Client: The target is a bacterial DUF493 domain-containing protein.

Target sequence: MDFTKLQNLLDEQVNWPEHYQFKFVVKSEKKMQVLELLDEHHVSEKLSRNGKYTSITSKKLLHSSDEVIQVYEKMSKIEGVISL

Starting binder: QLSLLEQARIRFSEFLKEFAKKFAEDEDDPEGFKKAASEAADKIAKIEDPDEFVKAAASSLAKFFGLDGDGIISEEDIDNFLNHPDIFFYLLAQ

Co-folded model of the target and the binder:
């Protein structure tokens, strides 16, 4: 995954520091793999209607686009994570 | 070559259809669920206006995740996507 374009978009559109929000959807059985990467984030979870998927929303005060990219890069290594 | 919006339209259609396959086994009517998602994906893929596309894409995800009340895609999420549509298009294109 090429994050250069995303980093440029972030730096053009976001005024750092910013309380940046991430949203991920993952099979509920794998949610801990996502949660482990969100240490020090404020996290909330929601189950899908049937409980098979978990939506994870996180917020943290971030100081640069590099910090956002680091999160997406780590998430890209988990199979089946949908990043929004 | 292709704009981020054009890439997002192509990838969102594929994403919504694949998503529906993943969720269909948990629905009372799996074939109806997949059909509804495919029809929404095809309709949304034809939206040329960027703001209309973001709203339609987010609403479809909310609908298929069961957004009644506190679903997976909130109104706040939609507002965030509308404030930064190019980022939303980039993520969908991945």
């Amino acid at each position: 995954m090429d994050f250069t374009k995303l980093q440029n978009l972030l730096d053009e559109q976001v005024n750092w520091p910013e309380h940046y929000q991430f949203k991920f959807v993952v099979k509920s059985e794998k949610k801990m793999q996502v949660l482990e990467l969100l240490d020090e984030h404020h996290v909330s979870e929601k189950l899908s209607r049937n409980g098979k998927y978990t939506s994870i929303t996180s917020k943290k005060l971030l100081h640069s686009s590099d910090e956002v990219i680091q999160v997406y890069e780590k998430m890209s290594k988990i199979e089946g994570v949908i990043s929004l | 070559q292709l704009s981020l919006l054009e890439q997002a339209r192509i990838r969102f259609s594929e994403f919504l259809k694949e998503f529906a396959k993943k969720f269909a086994e948990d629905e009372d009517d799996p074939e109806g669920f997949k059909k509804a998602a495919s029809e929404a994906a095809d309709k949304i893929a034809k939206i040329e206006d960027p703001d209309e596309f973001v709203k339609a894409a987010a609403s479809s995800l909310a609908k298929f995740f069961g957004l009644d009340g506190d679903g997976i895609i909130s109104e706040e999420d939609i507002d965030n996507f509308l404030n930064h549509p190019d980022i939303f298009f980039y993520l969908l294109a991945q």

Consultant: All structures here are computer models, and their effects on binding are predicted rather than measured.

Client: What do the binder mutations F64E, H84N and L91K do?

Consultant: They give a predicted loss, so the starting design remains the reference. No reliable pose emerges. In the reference, H84 hydrogen-bonds to target Q13 and L91 rests against target Y72 and L84. Putting a charge on that hydrophobic patch may be costly, though no mutation is isolated.

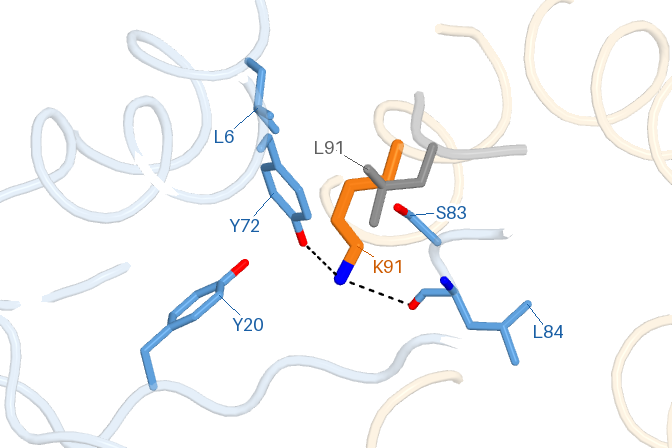
L91K near target Y72 and L84, with the old side chain gray, the new one orange and target residues blue. The close-ups each come from a single predicted structure, whose polar contacts are dashed; the text follows the consensus of the predictions, so the two can differ.

Client: What about F23D, I72P and Y90F?

Consultant: A large predicted gain makes this candidate the reference. In helix 1, D23 keeps touching target Y53, adding a hydrogen bond to it and a salt bridge to target K52. Loop residue P72 retains a backbone hydrogen bond to target K23. In helix 5, F90 gives up tyrosine's hydrogen bond to target D2 but spreads across M1, D2, K5, L6 and L9. Any of these could contribute.

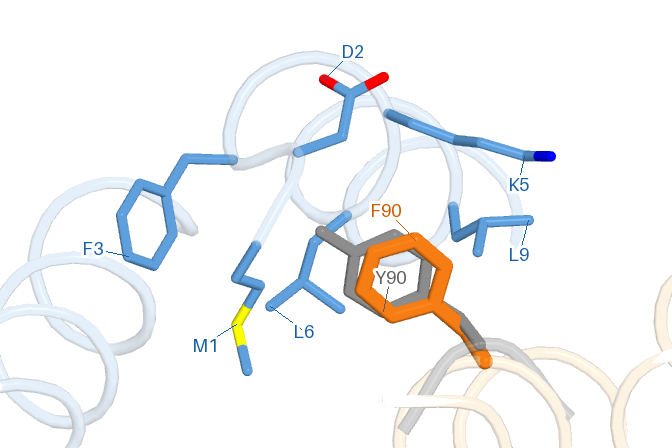
Y90F beside target M1, D2, K5, L6 and L9.

Client: And Q94N, at the binder's tip?

Consultant: The prediction is essentially unchanged, and the reference stays. Either amide lies against target M1, so the shorter one seems to serve equally well.

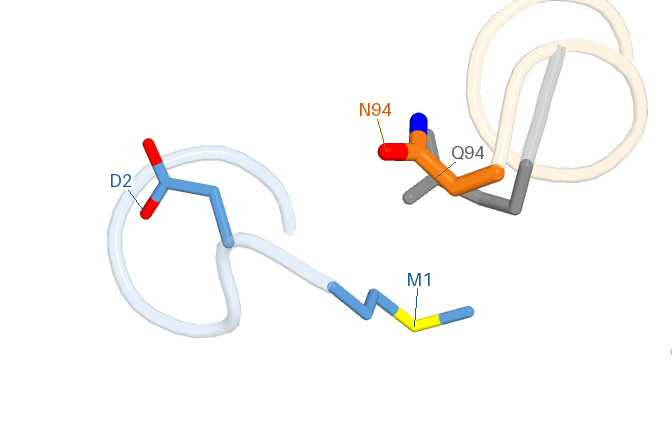
Q94N beside target M1 and D2.

Client: How does reversing a charge with E27K fare?

Consultant: It is neutral in the prediction and is not kept. This binder loop position goes from no stable contact to grazing target N50. Elsewhere, binder E76 and D77 lose links to target K59 and Q21, without evident cost.

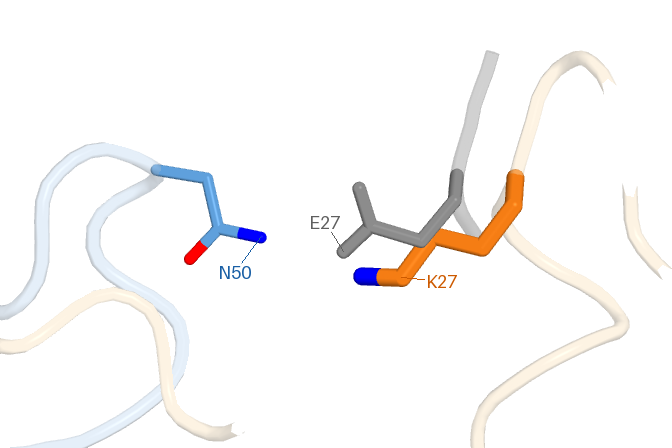
E27K near target N50.

Client: What happens with D68W and F90K?

Consultant: The predicted loss is large, so both are dropped. No dependable pose forms. The mutations remove the binder loop's salt bridge to target R49 and the ring covering target L6 and L9; either could matter.

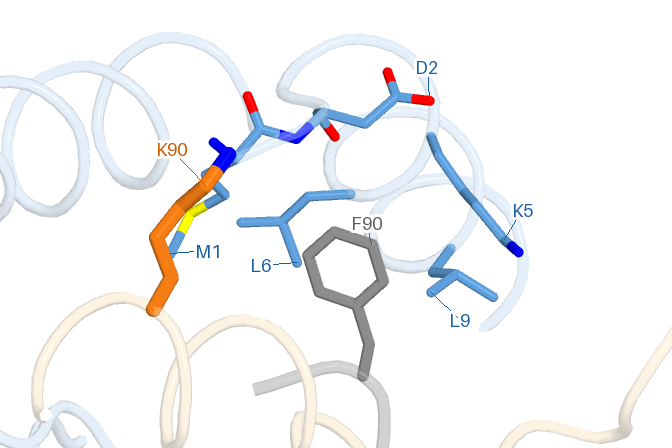
F90K near target K5, L6 and L9, with the candidate laid onto the reference pose.

Client: What do F65P and L91V give?

Consultant: A predicted loss, leaving the reference in place. F65 in helix 3 contacts target V25, Y53 and I82, whereas proline only brushes N50 and may distort the helix. V91 still reaches target Y72 and L84, so position 65 is the more visible suspect.

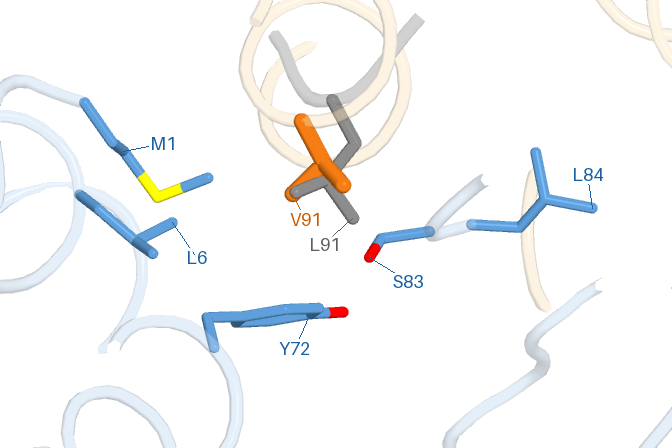
L91V near target Y72, S83 and L84.

Client: How about K63R with F88L?

Consultant: That pair is rejected with a large predicted loss. Binder position 63 loses only a faint contact with target R49, and L88 actually sits closer against target L84. However, the pose shifts, separating binder L4, L61 and F65 from target L9, L84 and V25, respectively. That rearrangement may outweigh the new contacts.

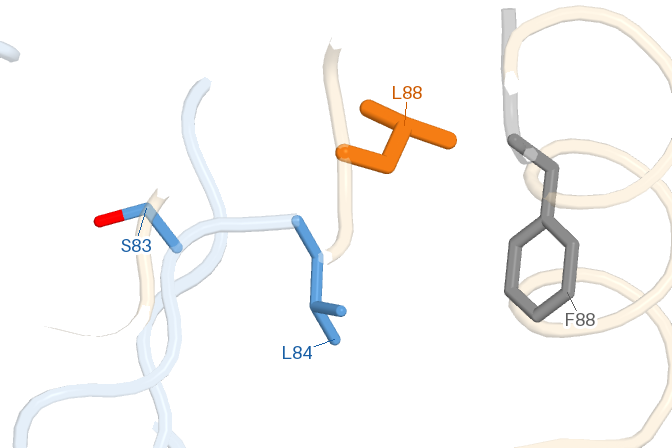
F88L near target S83 and L84, with the old binder laid onto the new pose.

Client: And F65L with N83K?

Consultant: This candidate becomes the reference on a predicted gain. L65 keeps only target Y53 among phenylalanine's partners, and position 83 has no lasting contact either way. Binder H84 picks up target V14, but the contacts do not clearly explain the result.

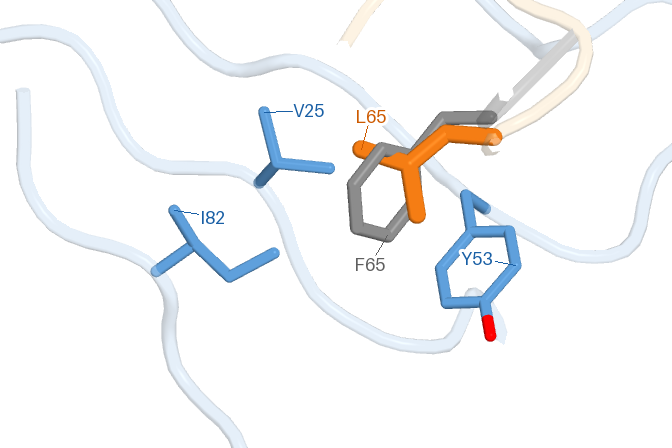
F65L near target V25, Y53 and I82.

Client: What comes of K63Q, P72I and D86S?

Consultant: Little changes in the prediction, so the reference holds. Q63 still skims target R49, and S86 hydrogen-bonds to target Q13. I72 loses contact with target S55 but keeps the backbone bond to target K23, suggesting proline is not essential there.

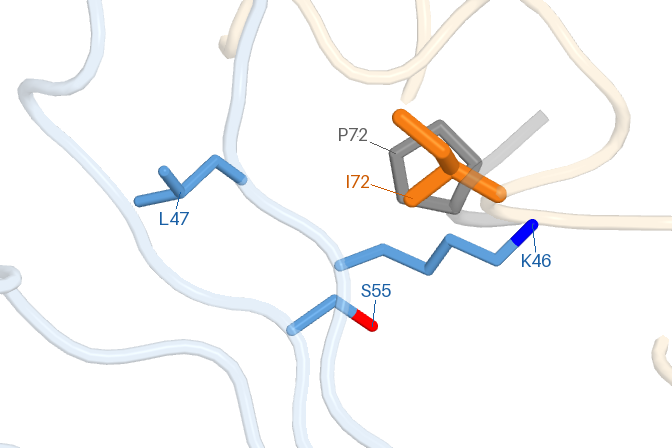
P72I near target K46, L47 and S55.

Client: What is the effect of L4N and I87M?

Consultant: They bring a large predicted loss and are discarded. L4 in helix 1 lies against target K5 and L9, while polar asparagine scarcely reaches K5. M87 in helix 5 extends from target L10 to L6 and L9, but binder F90 loses target M1. The broader reach apparently cannot make up for what goes.

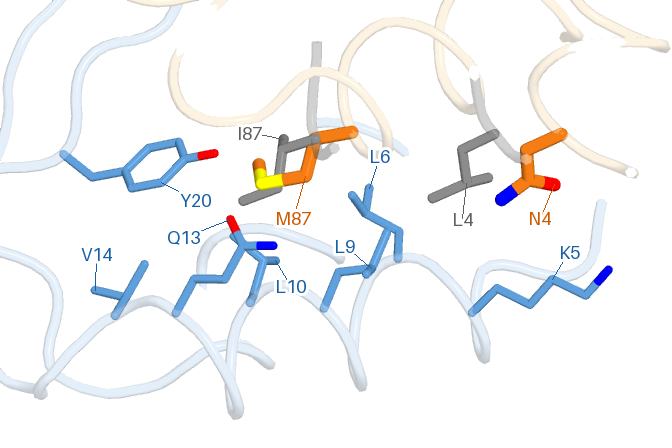
I87M and L4N near target K5, L6, L9 and L10.

Client: What about I73V, D86E and I87L?

Consultant: Conservative as they are, the result is a predicted loss, and none is kept. V73 loses a marginal contact with target L84, and L87 still meets target L10. The longer E86 approaches target E12, so repulsion between the acids may contribute.

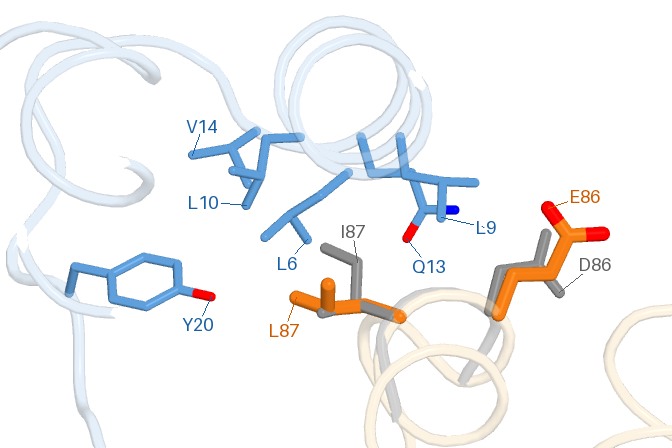
I87L and D86E near target L9, L10 and Q13.

Client: And D86E with G69F and F90I?

Consultant: The reference survives another predicted loss. Here E86 contacts target L9 and hydrogen-bonds to Q13, so repulsion is not an evident cause. F69 finds no consistent partner. I90 no longer covers target M1 and D2, hinting that this site prefers a broad ring.

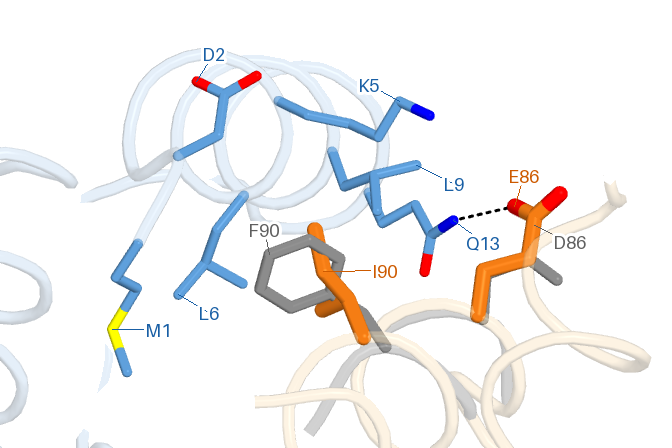
F90I and D86E near target M1, D2, L9 and Q13.

Client: What does L91Y do alone?

Consultant: It causes a predicted loss, so leucine stays. Tyrosine keeps target Y72 and L84, adds L6, and hydrogen-bonds to Y20 and Y72, while binder H84 loses target V14. Those additions do not explain the outcome; perhaps the bulkier ring fits poorly or its hydroxyl is costly to bury.

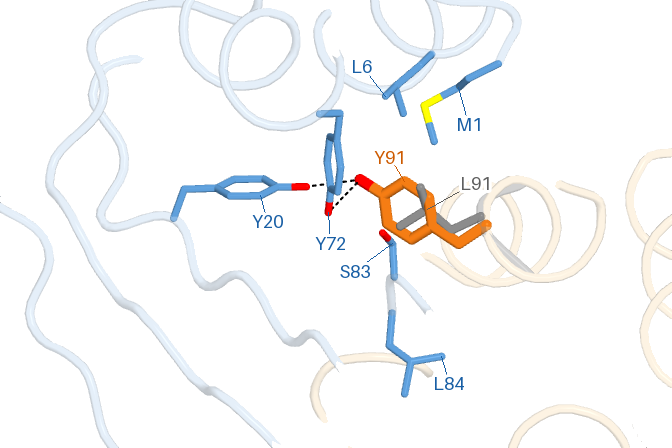
L91Y among target L6, Y20, Y72 and L84.

Client: How do G66D, F81I and I87Y fare?

Consultant: Together they produce a large predicted loss and are set aside. Loop residue G66 has a backbone hydrogen bond with target R49 that aspartate loses, possibly because the geometry needs glycine. In helix 4, I81 fails to reach target L84 as phenylalanine does. Y87 adds target L6, L9 and Q13, which does not rescue the candidate.

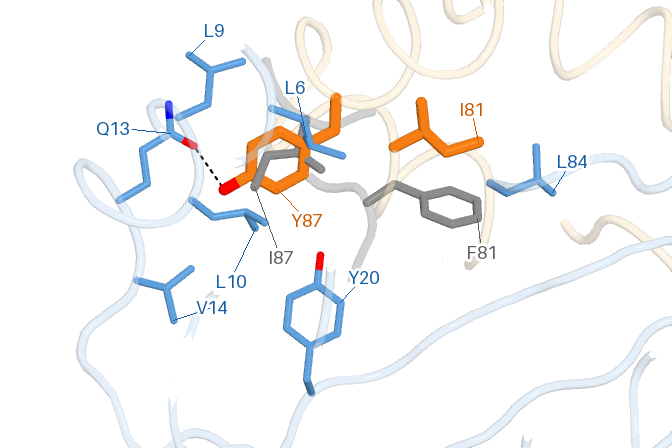
I87Y and F81I near target L10, Q13 and L84.

Client: What about F81W, F90W and Q94N?

Consultant: With a predicted gain, these three enter the reference. W81 spans target K23 and L84. W90 keeps target M1, K5 and L6, trading D2 and L9 for F3. N94 only grazes target M1 and was neutral alone, so the larger rings are the likelier contributors.

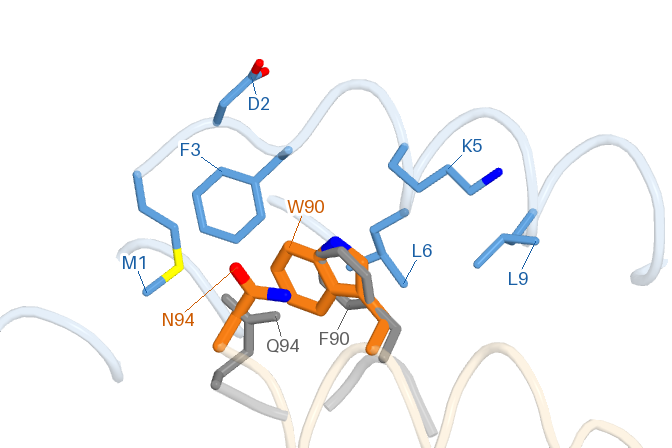
F90W and Q94N near target M1, F3, K5 and L6.

Client: And F15L in helix 1?

Consultant: The prediction shows a loss, so F15 remains. Its ring rests on target I82, a hydrophobic contact that leucine seems too short to maintain.

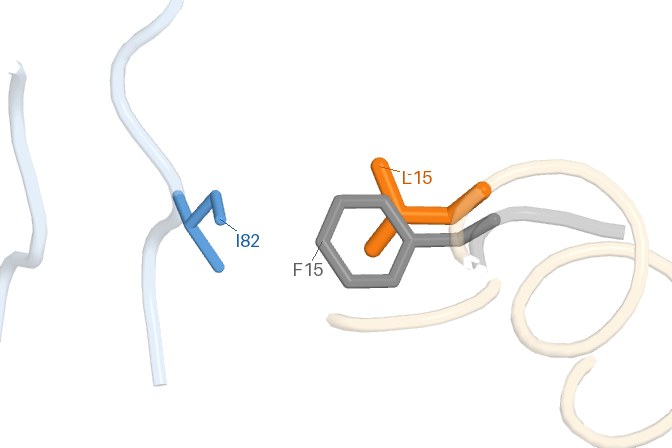
F15L near target I82.

Client: What happens with N80Y, W81F and W90F?

Consultant: A large predicted loss rules them out. Y80 gains packing and a hydrogen bond with target Q21, but F81 loses target K23, and F90 swaps target F3 for D2 and L9. This fits a preference for the tryptophans, although Y80 could also be at fault.

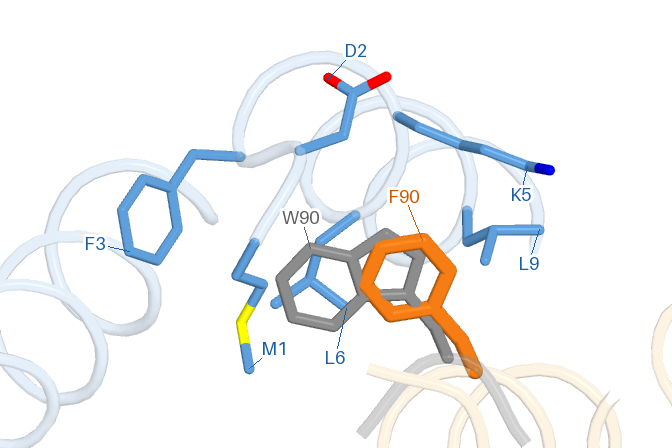
W90F near target M1, F3, K5 and L6.

Client: What does F19T do?

Consultant: It yields a predicted gain and becomes the reference. In helix 1, F19 presses on target Y53, whereas threonine hardly touches it. Binder L65 regains contact with Y53, so removing the ring may relieve crowding there.

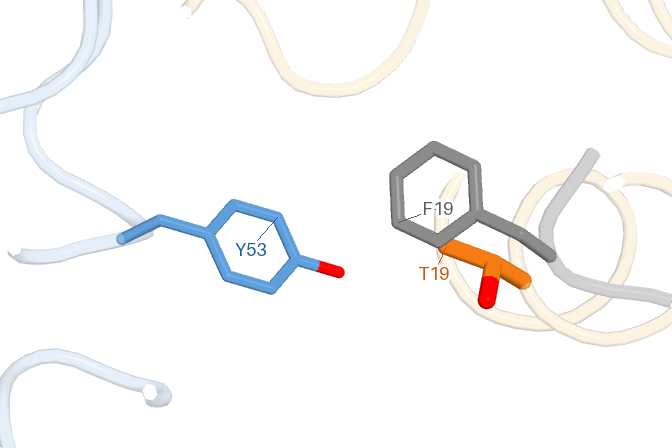
F19T near target Y53.

Client: Which design is best overall?

Consultant: That last candidate, with a large predicted gain over the start and a confidently modelled interface. It carries F19T, F23D, F65L, I72P, F81W, N83K, Y90W and Q94N.

Final binder: QLSLLEQARIRFSEFLKETAKKDAEDEDDPEGFKKAASEAADKIAKIEDPDEFVKAAASSLAKFLGLDGDGPISEEDIDNWLKHPDIFFWLLAN

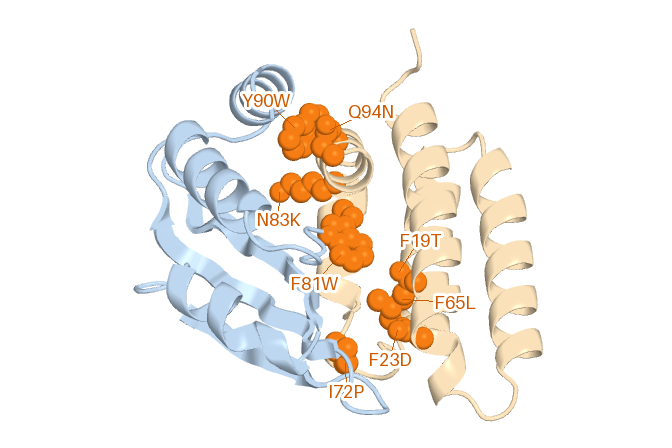
The final complex, with the target pale blue, the binder pale orange and side chains that differ from the start as orange spheres.

Client: So what does this target want from a binder?

Consultant: The predictions favor hydrophobic coverage of its N-terminal segment by binder L4, I87 and an aromatic residue at 90, apparently best as tryptophan. They favor leucine at 91 against target Y72 and L84, tryptophan at 81 beside L84, and phenylalanine at 15 against target I82. Near target Y53, threonine does better than phenylalanine at 19, with leucine accepted at 65.

The target's basic residues pair with acids in the favored design: binder D23 and D26 with K52, D68 with R49, E76 with K59, and D77 with K23. Binder G66 and position 72 supply backbone hydrogen bonds.

The predictions argue against lysine at 90 or 91, proline at 65, and replacing G66 or I87, though these lessons come from combined mutations. The single mutations L91Y and F19T suggest that fit matters more here than simply adding contacts.